Scientist: The binder covers a patch of helix and loop, rich in arginine, on a two-component response regulator from Gammaproteobacteria.

The target sequence is MVEEKETISTSQNIEQYRFNGWTLDINSRSLITPEGEENKLPRSEFRALLHFCENPGKIQTREDLLLKMTGRKLKPHDRTVDVTIRRIRKHFEDHPNTPEIIVTIHGEGYRFCSELE

The starting 76-residue minibinder is QLRIEDLLYYFAYRFGSNYERYLRYYDYFRRNGLSEELYYYLYNRAEQIEQGEDIDEDFFFDAMDLAIEEHEAAAQ

Here is the predicted structure of the unmutated complex.
Amino acid sequence: MVEEKETISTSQNIEQYRFNGWTLDINSRSLITPEGEENKLPRSEFRALLHFCENPGKIQTREDLLLKMTGRKLKPHDRTVDVTIRRIRKHFEDHPNTPEIIVTIHGEGYRFCSELE
Amino acid sequence: QLRIEDLLYYFAYRFGSNYERYLRYYDYFRRNGLSEELYYYLYNRAEQIEQGEDIDEDFFFDAMDLAIEEHEAAAQ
């Protein structure tokens, strides 16, 4: 069996993010379960989750997330970010034994709390 | 200067046969003092749809359900 090289350095052509057995595949815009089931993500869900993976551990404001997801400014009563995060969380919550991956930071926004592999 | 009822009709017409469900959201938000929130949500979403954003009807229902859940949690 051919093993991967000992040194896996940062690549400028990242094709996947892996965390808690899940995989975000950038080229197919899909979230892959630990069992290998591929689920293509709607554009906003993909963009939000990609942004979280690019900035692990950092608090993302609703304004920043909305800009990343759609390119528009946050307006009063806009629930786009909150609904999108709820839909992303549902992918993980429908799978047993998945720890909380995106946490709500009340009054500030959301944070990606998984360790990337 | 749109009325909230005009926005509700727009969504029901645009997305088809779920008019009764839209009326239930309207009734809930009106009775609970949330008409301004519903108005701006509907207005912003209509604007986004007219600009070509691909927003399905389930996304709309999820947003309204989330608002109801938050209101009910705060009212405890």
């Amino acid at each position: 069996m051919v093993e991967e090289k000992e040194t896996i350095s940062t690549s400028q052509n990242i094709e996947q993010y892996r965390f808690n057995g899940w995989t975000l595949d950038i080229n197919s815009r899909s979230l892959i379960t630990p069992e290998g089931e591929e689920n293509k993500l709607p554009r906003s869900e993909f963009r939000a989750l990609l942004h979280f993976c690019e900035n692990p551990g950092k608090i993302q404001t609703r304004e920043d997330l909305l800009l990343k997801m759609t390119g528009r400014k946050l307006k009063p009563h806009d629930r786009t970010v909150d609904v999108t995060i709820r839909r992303i969380r549902k992918h993980f919550e429908d799978h047993p034994n998945t720890p909380e991956i995106i946490v709500t930071i009340h009054g500030e926004g959301y944070r990606f709390c998984s360790e990337l592999e | 200067q749109l009325r909230i009822e005009d926005l509700l009709y727009y969504f029901a017409y645009r997305f088809g046969s779920n008019y009764e469900r839209y009326l239930r959201y309207y009734d809930y938000f009106r009775r609970n003092g949330l008409s301004e929130e519903l108005y701006y949500y509907l207005y912003n979403r209509a604007e986004q749809i007219e600009q070509g954003e691909d927003i399905d009807e389930d996304f709309f229902f999820d947003a309204m359900d989330l608002a109801i859940e938050e209101h009910e949690a705060a009212a405890q």

Colleague: All structures and binding effects here are inferred by computation, not observed. Each variant is built on and compared with the incumbent, the best design so far.

Scientist: Summarise what E37D/Q48W/F59N does to binding.

Colleague: Predicted binding is reduced. In the starting binder, E37 pairs with target R79, Q48 hydrogen-bonds to target R72, and F59 lies against target T80, V83 and R87. The variant cannot be placed reliably; losing that aromatic cover is one possible cause.

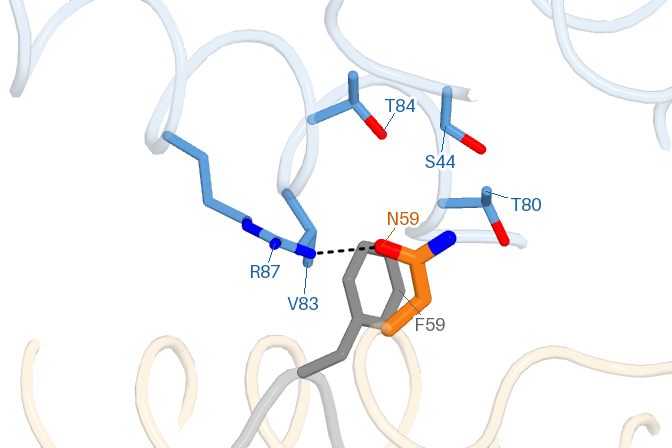
F59N near target T80, V83 and R87, with the old side chain gray, the new one orange and target residues blue. Dashes in these pictures mark polar contacts in a single prediction; a bond that most other predictions lack is treated as absent in the text.

Scientist: Does E37D/D58Y/A67P make a weaker binder?

Colleague: Yes, weaker in the prediction, with no dependable pose. Aspartate may fall short of target R79, while proline may distort the binder's fourth helix where A67 meets that same arginine.

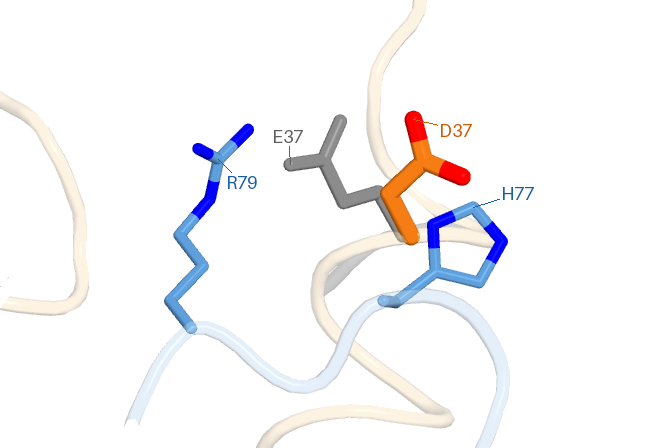
E37D overlaid on the incumbent's pose, beside target H77 and R79.

Scientist: True or false: Y40D/Q48D strengthens binding.

Colleague: False; computed binding is essentially unchanged. Binder D48 forms salt bridges with target R72 and K75, but position 40 loses most of its packing against target H77. These may cancel, and the starting design stays.

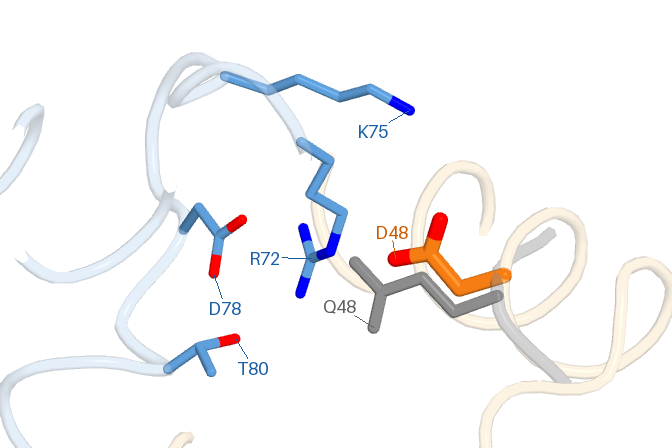
Q48D with target R72, K75, D78 and T80.

Scientist: What follows from D62E/L66I?

Colleague: Enhanced predicted binding, making this the incumbent. On the binder's fourth helix, the longer E62 keeps the salt bridge to target R87 and reaches V83. Branched I66 touches target V83 and R86 as well as D82. Broader packing plausibly outweighs the lost hydrogen bond between binder Q48 and target R72.

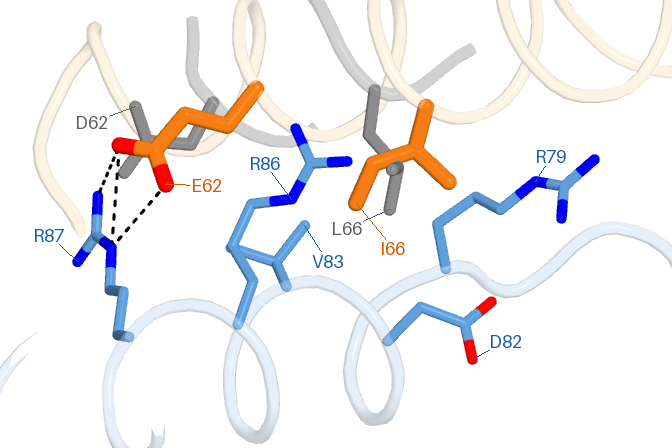
L66I and D62E with target D82, V83, R86 and R87.

Scientist: Does E47A/F59W weaken binding?

Colleague: Yes, it is predicted to. Alanine removes the charge pairing with target K75, and tryptophan may be too bulky against target T80 and V83. The new contacts are uncertain, and neither change is isolated.

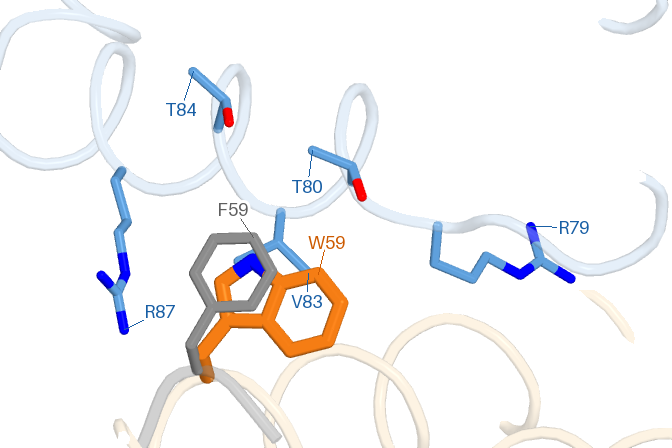
F59W with target T80, V83 and R87.

Scientist: True or false: S17R/E47Q/Q48D/I66D improves binding.

Colleague: False; modelled binding is far weaker, and the placement unreliable. Binder D66 would put a negative charge beside target D82, where isoleucine packs, while Q47 gives up the salt bridge to target K75.

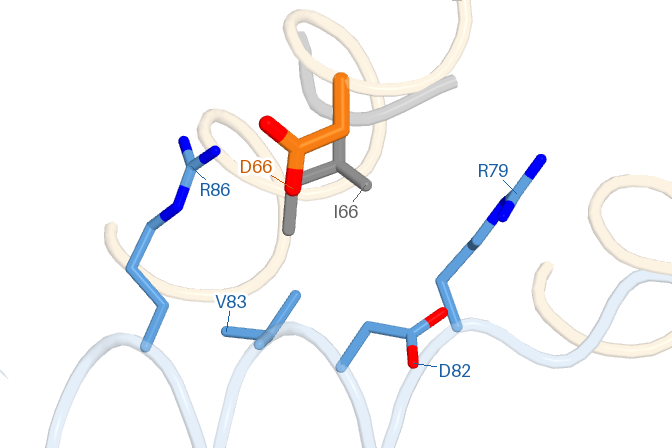
I66D overlaid on the incumbent's pose, near target D82, V83 and R86.

Scientist: Sum up the effect of A63L/E70K.

Colleague: Greatly reduced binding is predicted. Binder A63 and E70 both meet target R79. With no trustworthy pose, I can only infer that leucine crowds this arginine and lysine repels it.

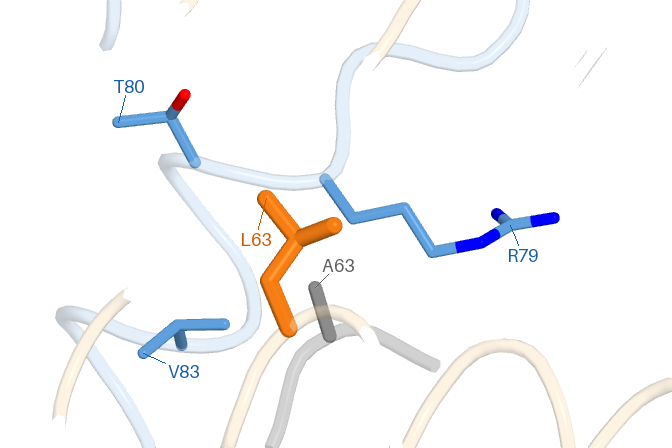
A63L with target R79, T80 and V83.

Scientist: Is E53R/E69D a weaker binder?

Colleague: Yes, as modelled. In the binder's loop, position 53 goes from pairing with target R72 to setting a like charge beside it. On the fourth helix, D69 loses the salt bridge to target R86, suggesting that reach matters alongside charge.

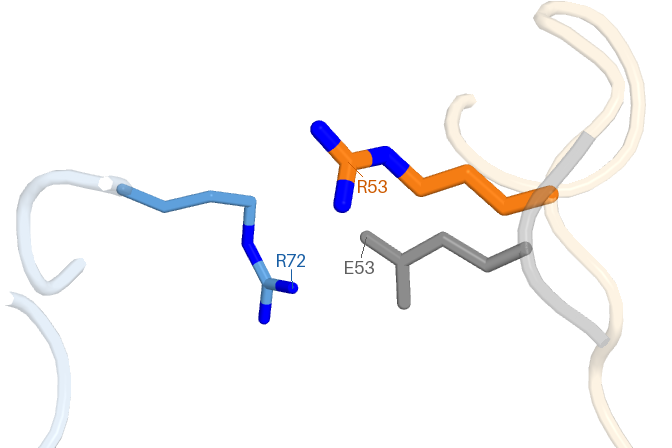
E53R beside target R72, with the old binder overlaid on the new pose.

Scientist: True or false: E36V/E70I strengthens binding.

Colleague: False; predicted binding weakens, and the pose is uncertain. Binder E36 only grazes target H77, so the likelier cost is the salt bridge from E70 to target R79, even though isoleucine removes a like charge near target D82.

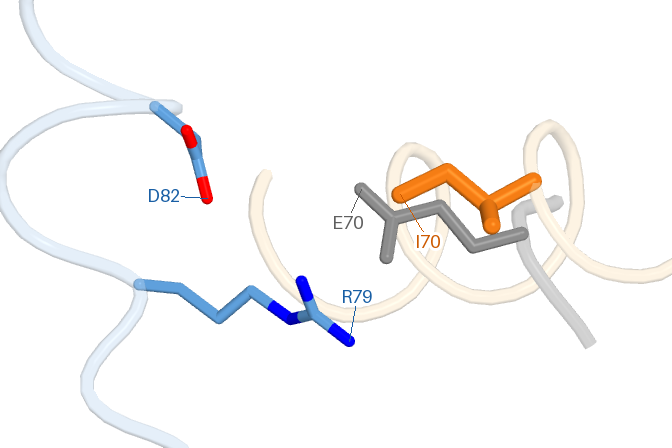
E70I with target R79 and D82.

Scientist: How does E36I/E37Q/E53R/F59Y fare?

Colleague: Computed binding falls sharply, leaving no reliable geometry. The binder gives up acidic partners for target R79 and R72, and adds a hydroxyl to the ring lying against target V83. Any of these could contribute.

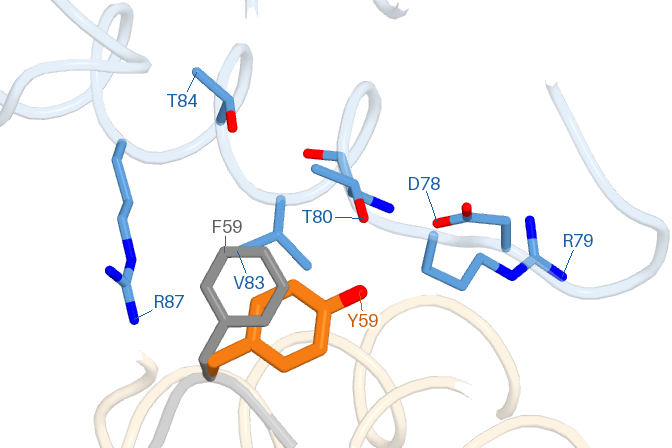
F59Y with target T80, V83 and R87.

Scientist: Does E36R/E53M/A63Q weaken binding?

Colleague: Yes, greatly, in the prediction. Methionine cannot pair with the charge of target R72, and glutamine may not fit where alanine meets target R79, though the new contacts are unresolved.

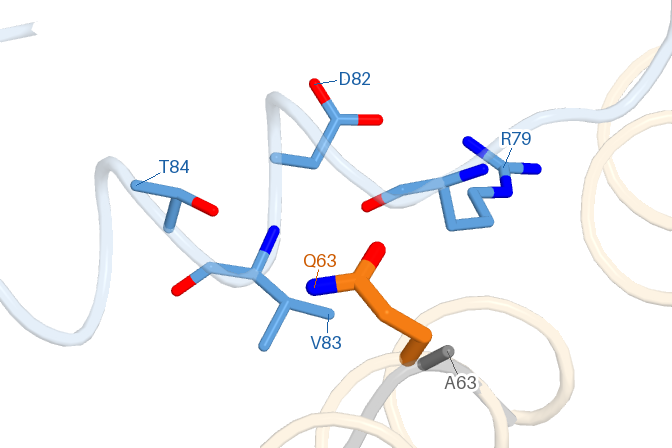
A63Q overlaid on the incumbent's pose, near target R79 and V83.

Scientist: True or false: Y41D/F59W/I66R/E69W tightens binding.

Colleague: False; expected binding is far weaker, with no credible placement. Target R86 would lose its partner, binder E69, and gain a positive neighbour at binder position 66. Tryptophan at 59 may again crowd the interface.

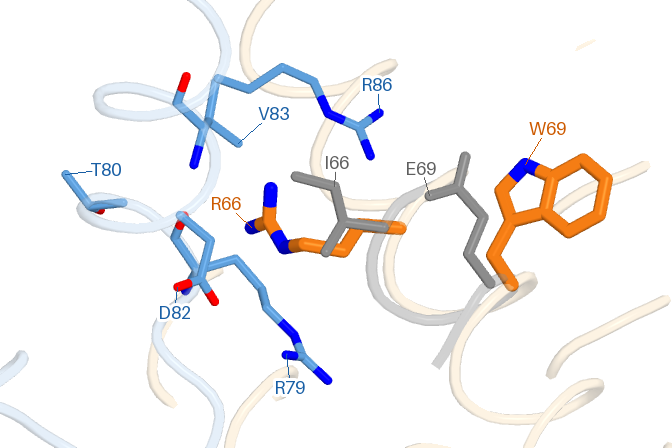
I66R and E69W overlaid on the incumbent's pose, near target D82, V83 and R86.

Scientist: Summarise the consequence of Y41R/E70L.

Colleague: Reduced predicted binding. Binder Y41 skims target H77 and R79, so arginine would add positive charge there just as leucine removes an acidic partner of R79. The pose is too uncertain to confirm this.

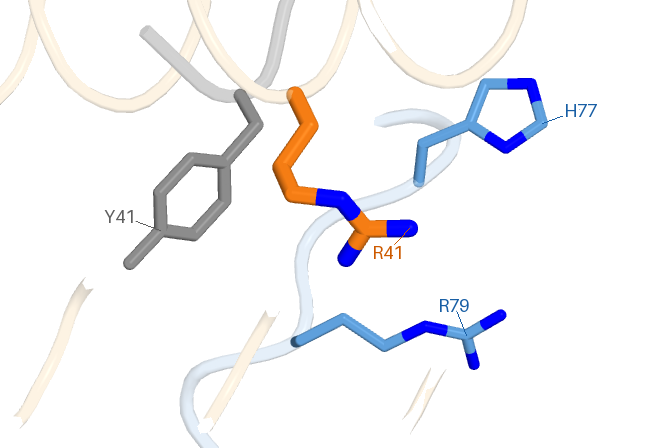
Y41R with target H77 and R79.

Scientist: Does Y41I/R45F/A63G make a weaker binder?

Colleague: No, a stronger one by prediction, and it becomes the incumbent. On the binder's third helix, I41 now packs against target R79, and Q48 gains a hydrogen bond to target T80. Binder F45 and G63 only brush R79. Nonpolar contact may suit that arginine's hydrocarbon stem, but the credit belongs to the set.

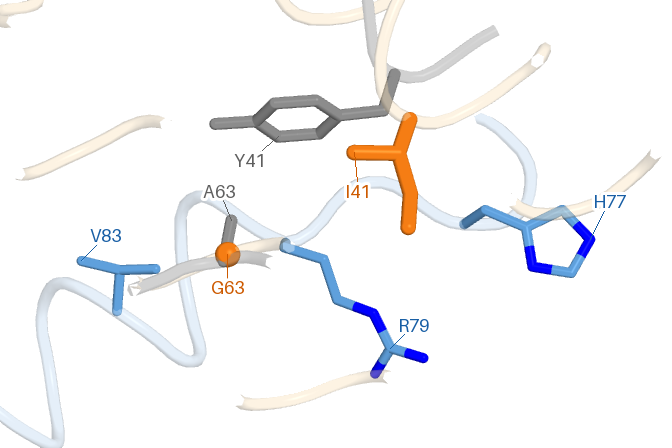
Y41I and A63G with target H77, R79 and V83.

Scientist: True or false: E37Y/D56R strengthens binding.

Colleague: False; modelled binding weakens. Binder Y37 still rests on target H77 but offers R79 a hydrogen bond instead of a salt bridge. Binder position 56 loses target R87, and although binder D58 takes up that pairing, it apparently cannot compensate.

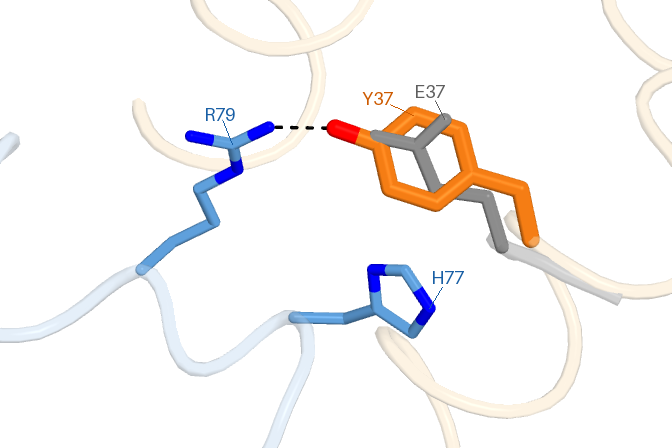
E37Y with target H77 and R79.

Scientist: What does N44F/F59E/G63R/A67W do?

Colleague: It greatly reduces predicted binding, and no pose is convincing. Phenylalanine cannot reproduce the hydrogen bond from binder N44 to the backbone of target P76. Glutamate replaces the ring covering target V83, and large side chains at binder 63 and 67 probably crowd target R79.

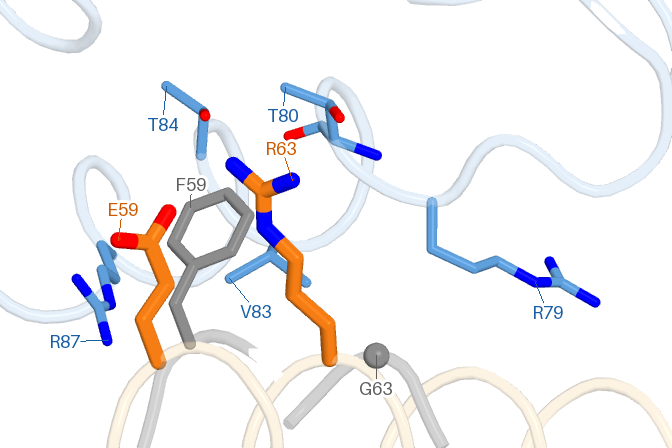
F59E and G63R overlaid on the incumbent's pose, near target R79, V83 and R87.

Scientist: Does Y10F/D58E weaken binding?

Colleague: No, computed binding is stronger, and both changes carry forward. Binder position 10 has no steady target contact, and 58 only grazes target R87 before and after. The contacts do not explain the gain.

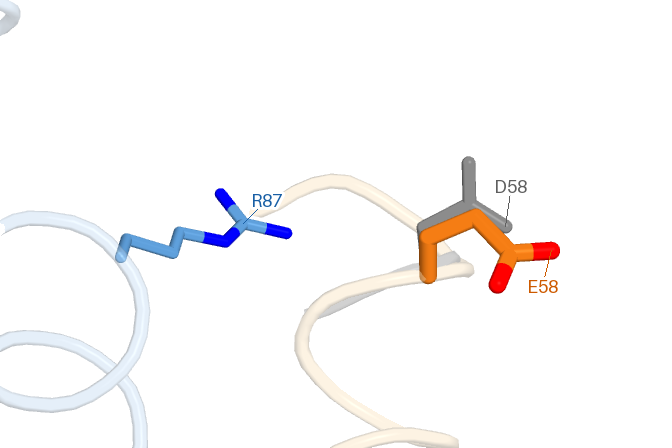
D58E beside target R87.

Scientist: True or false: D6E/Y13R/L38F/F60V strengthens binding.

Colleague: True, predicted binding improves greatly, giving a new incumbent. None of these positions steadily touches the target, before or after, although binder Q48 gains a hydrogen bond to target D78. The binder's helices may settle differently, but that is conjecture.

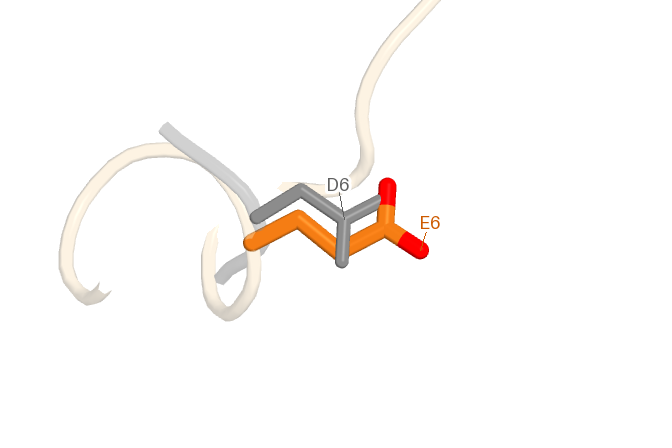
D6E, with no target residue close enough to draw.

Scientist: Summarise the effect of E70D/A75Q.

Colleague: Essentially unaltered predicted binding, so the incumbent stays. Binder D70 keeps the salt bridge to target R79 and no longer sits close to D82, while binder position 75 remains out of steady contact.

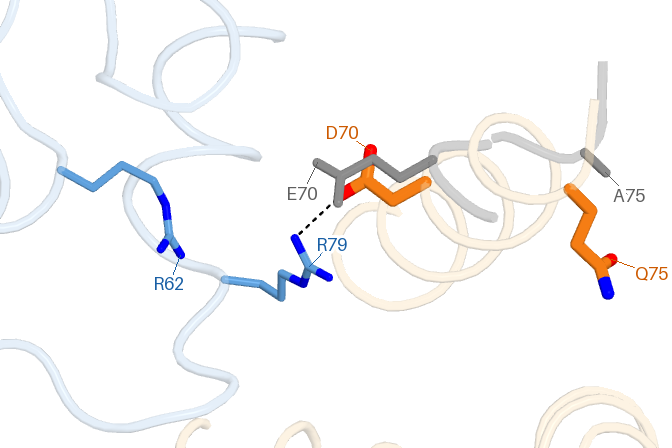
E70D and A75Q with target R62 and R79.

Scientist: Which design is best overall?

Colleague: The one carrying D6E/Y10F/Y13R/L38F/Y41I/R45F/D58E/F60V/D62E/A63G/L66I. It is predicted to bind far better than the start, with a confidently modelled interface.

Its sequence is QLRIEELLYFFARRFGSNYERYLRYYDYFRRNGLSEEFYYILYNFAEQIEQGEDIDEEFVFEGMDIAIEEHEAAAQ

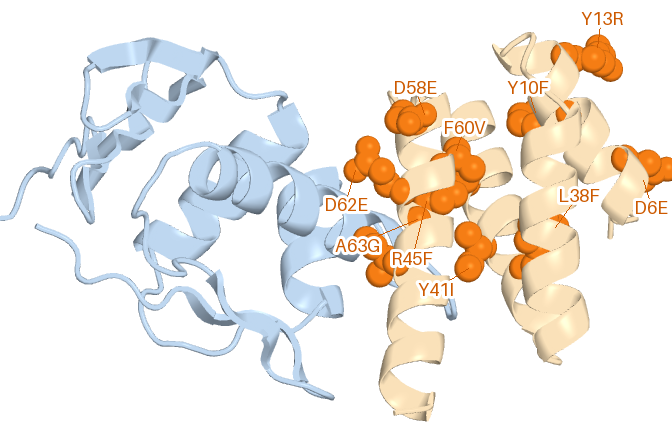
The final complex, target pale blue and binder pale orange, with side chains that differ from the start as orange spheres.

Scientist: What does this target want from a binder?

Colleague: The predictions favor acids that reach its basic side chains: binder E37 and E70 for target R79, E47 for K75, E53 for R72, D56 and E62 for R87, and E69 for R86. Aspartate also seems acceptable at 70.

Among those charges, they favor fitted packing: binder F59 and I66 around target V83, I41 and F45 against target R79, and Y40 on target H77. The binder's amides supply hydrogen bonds, N44 to the backbone of target P76 and H77, and Q48 to target R72, D78 and T80. Positions away from the interface can matter too.

They disfavor neutralising or reversing the paired acids, adding bulk at binder 63 or 67, placing charge at 66, or replacing F59. Because the changes come in groups, each of these preferences remains an inference.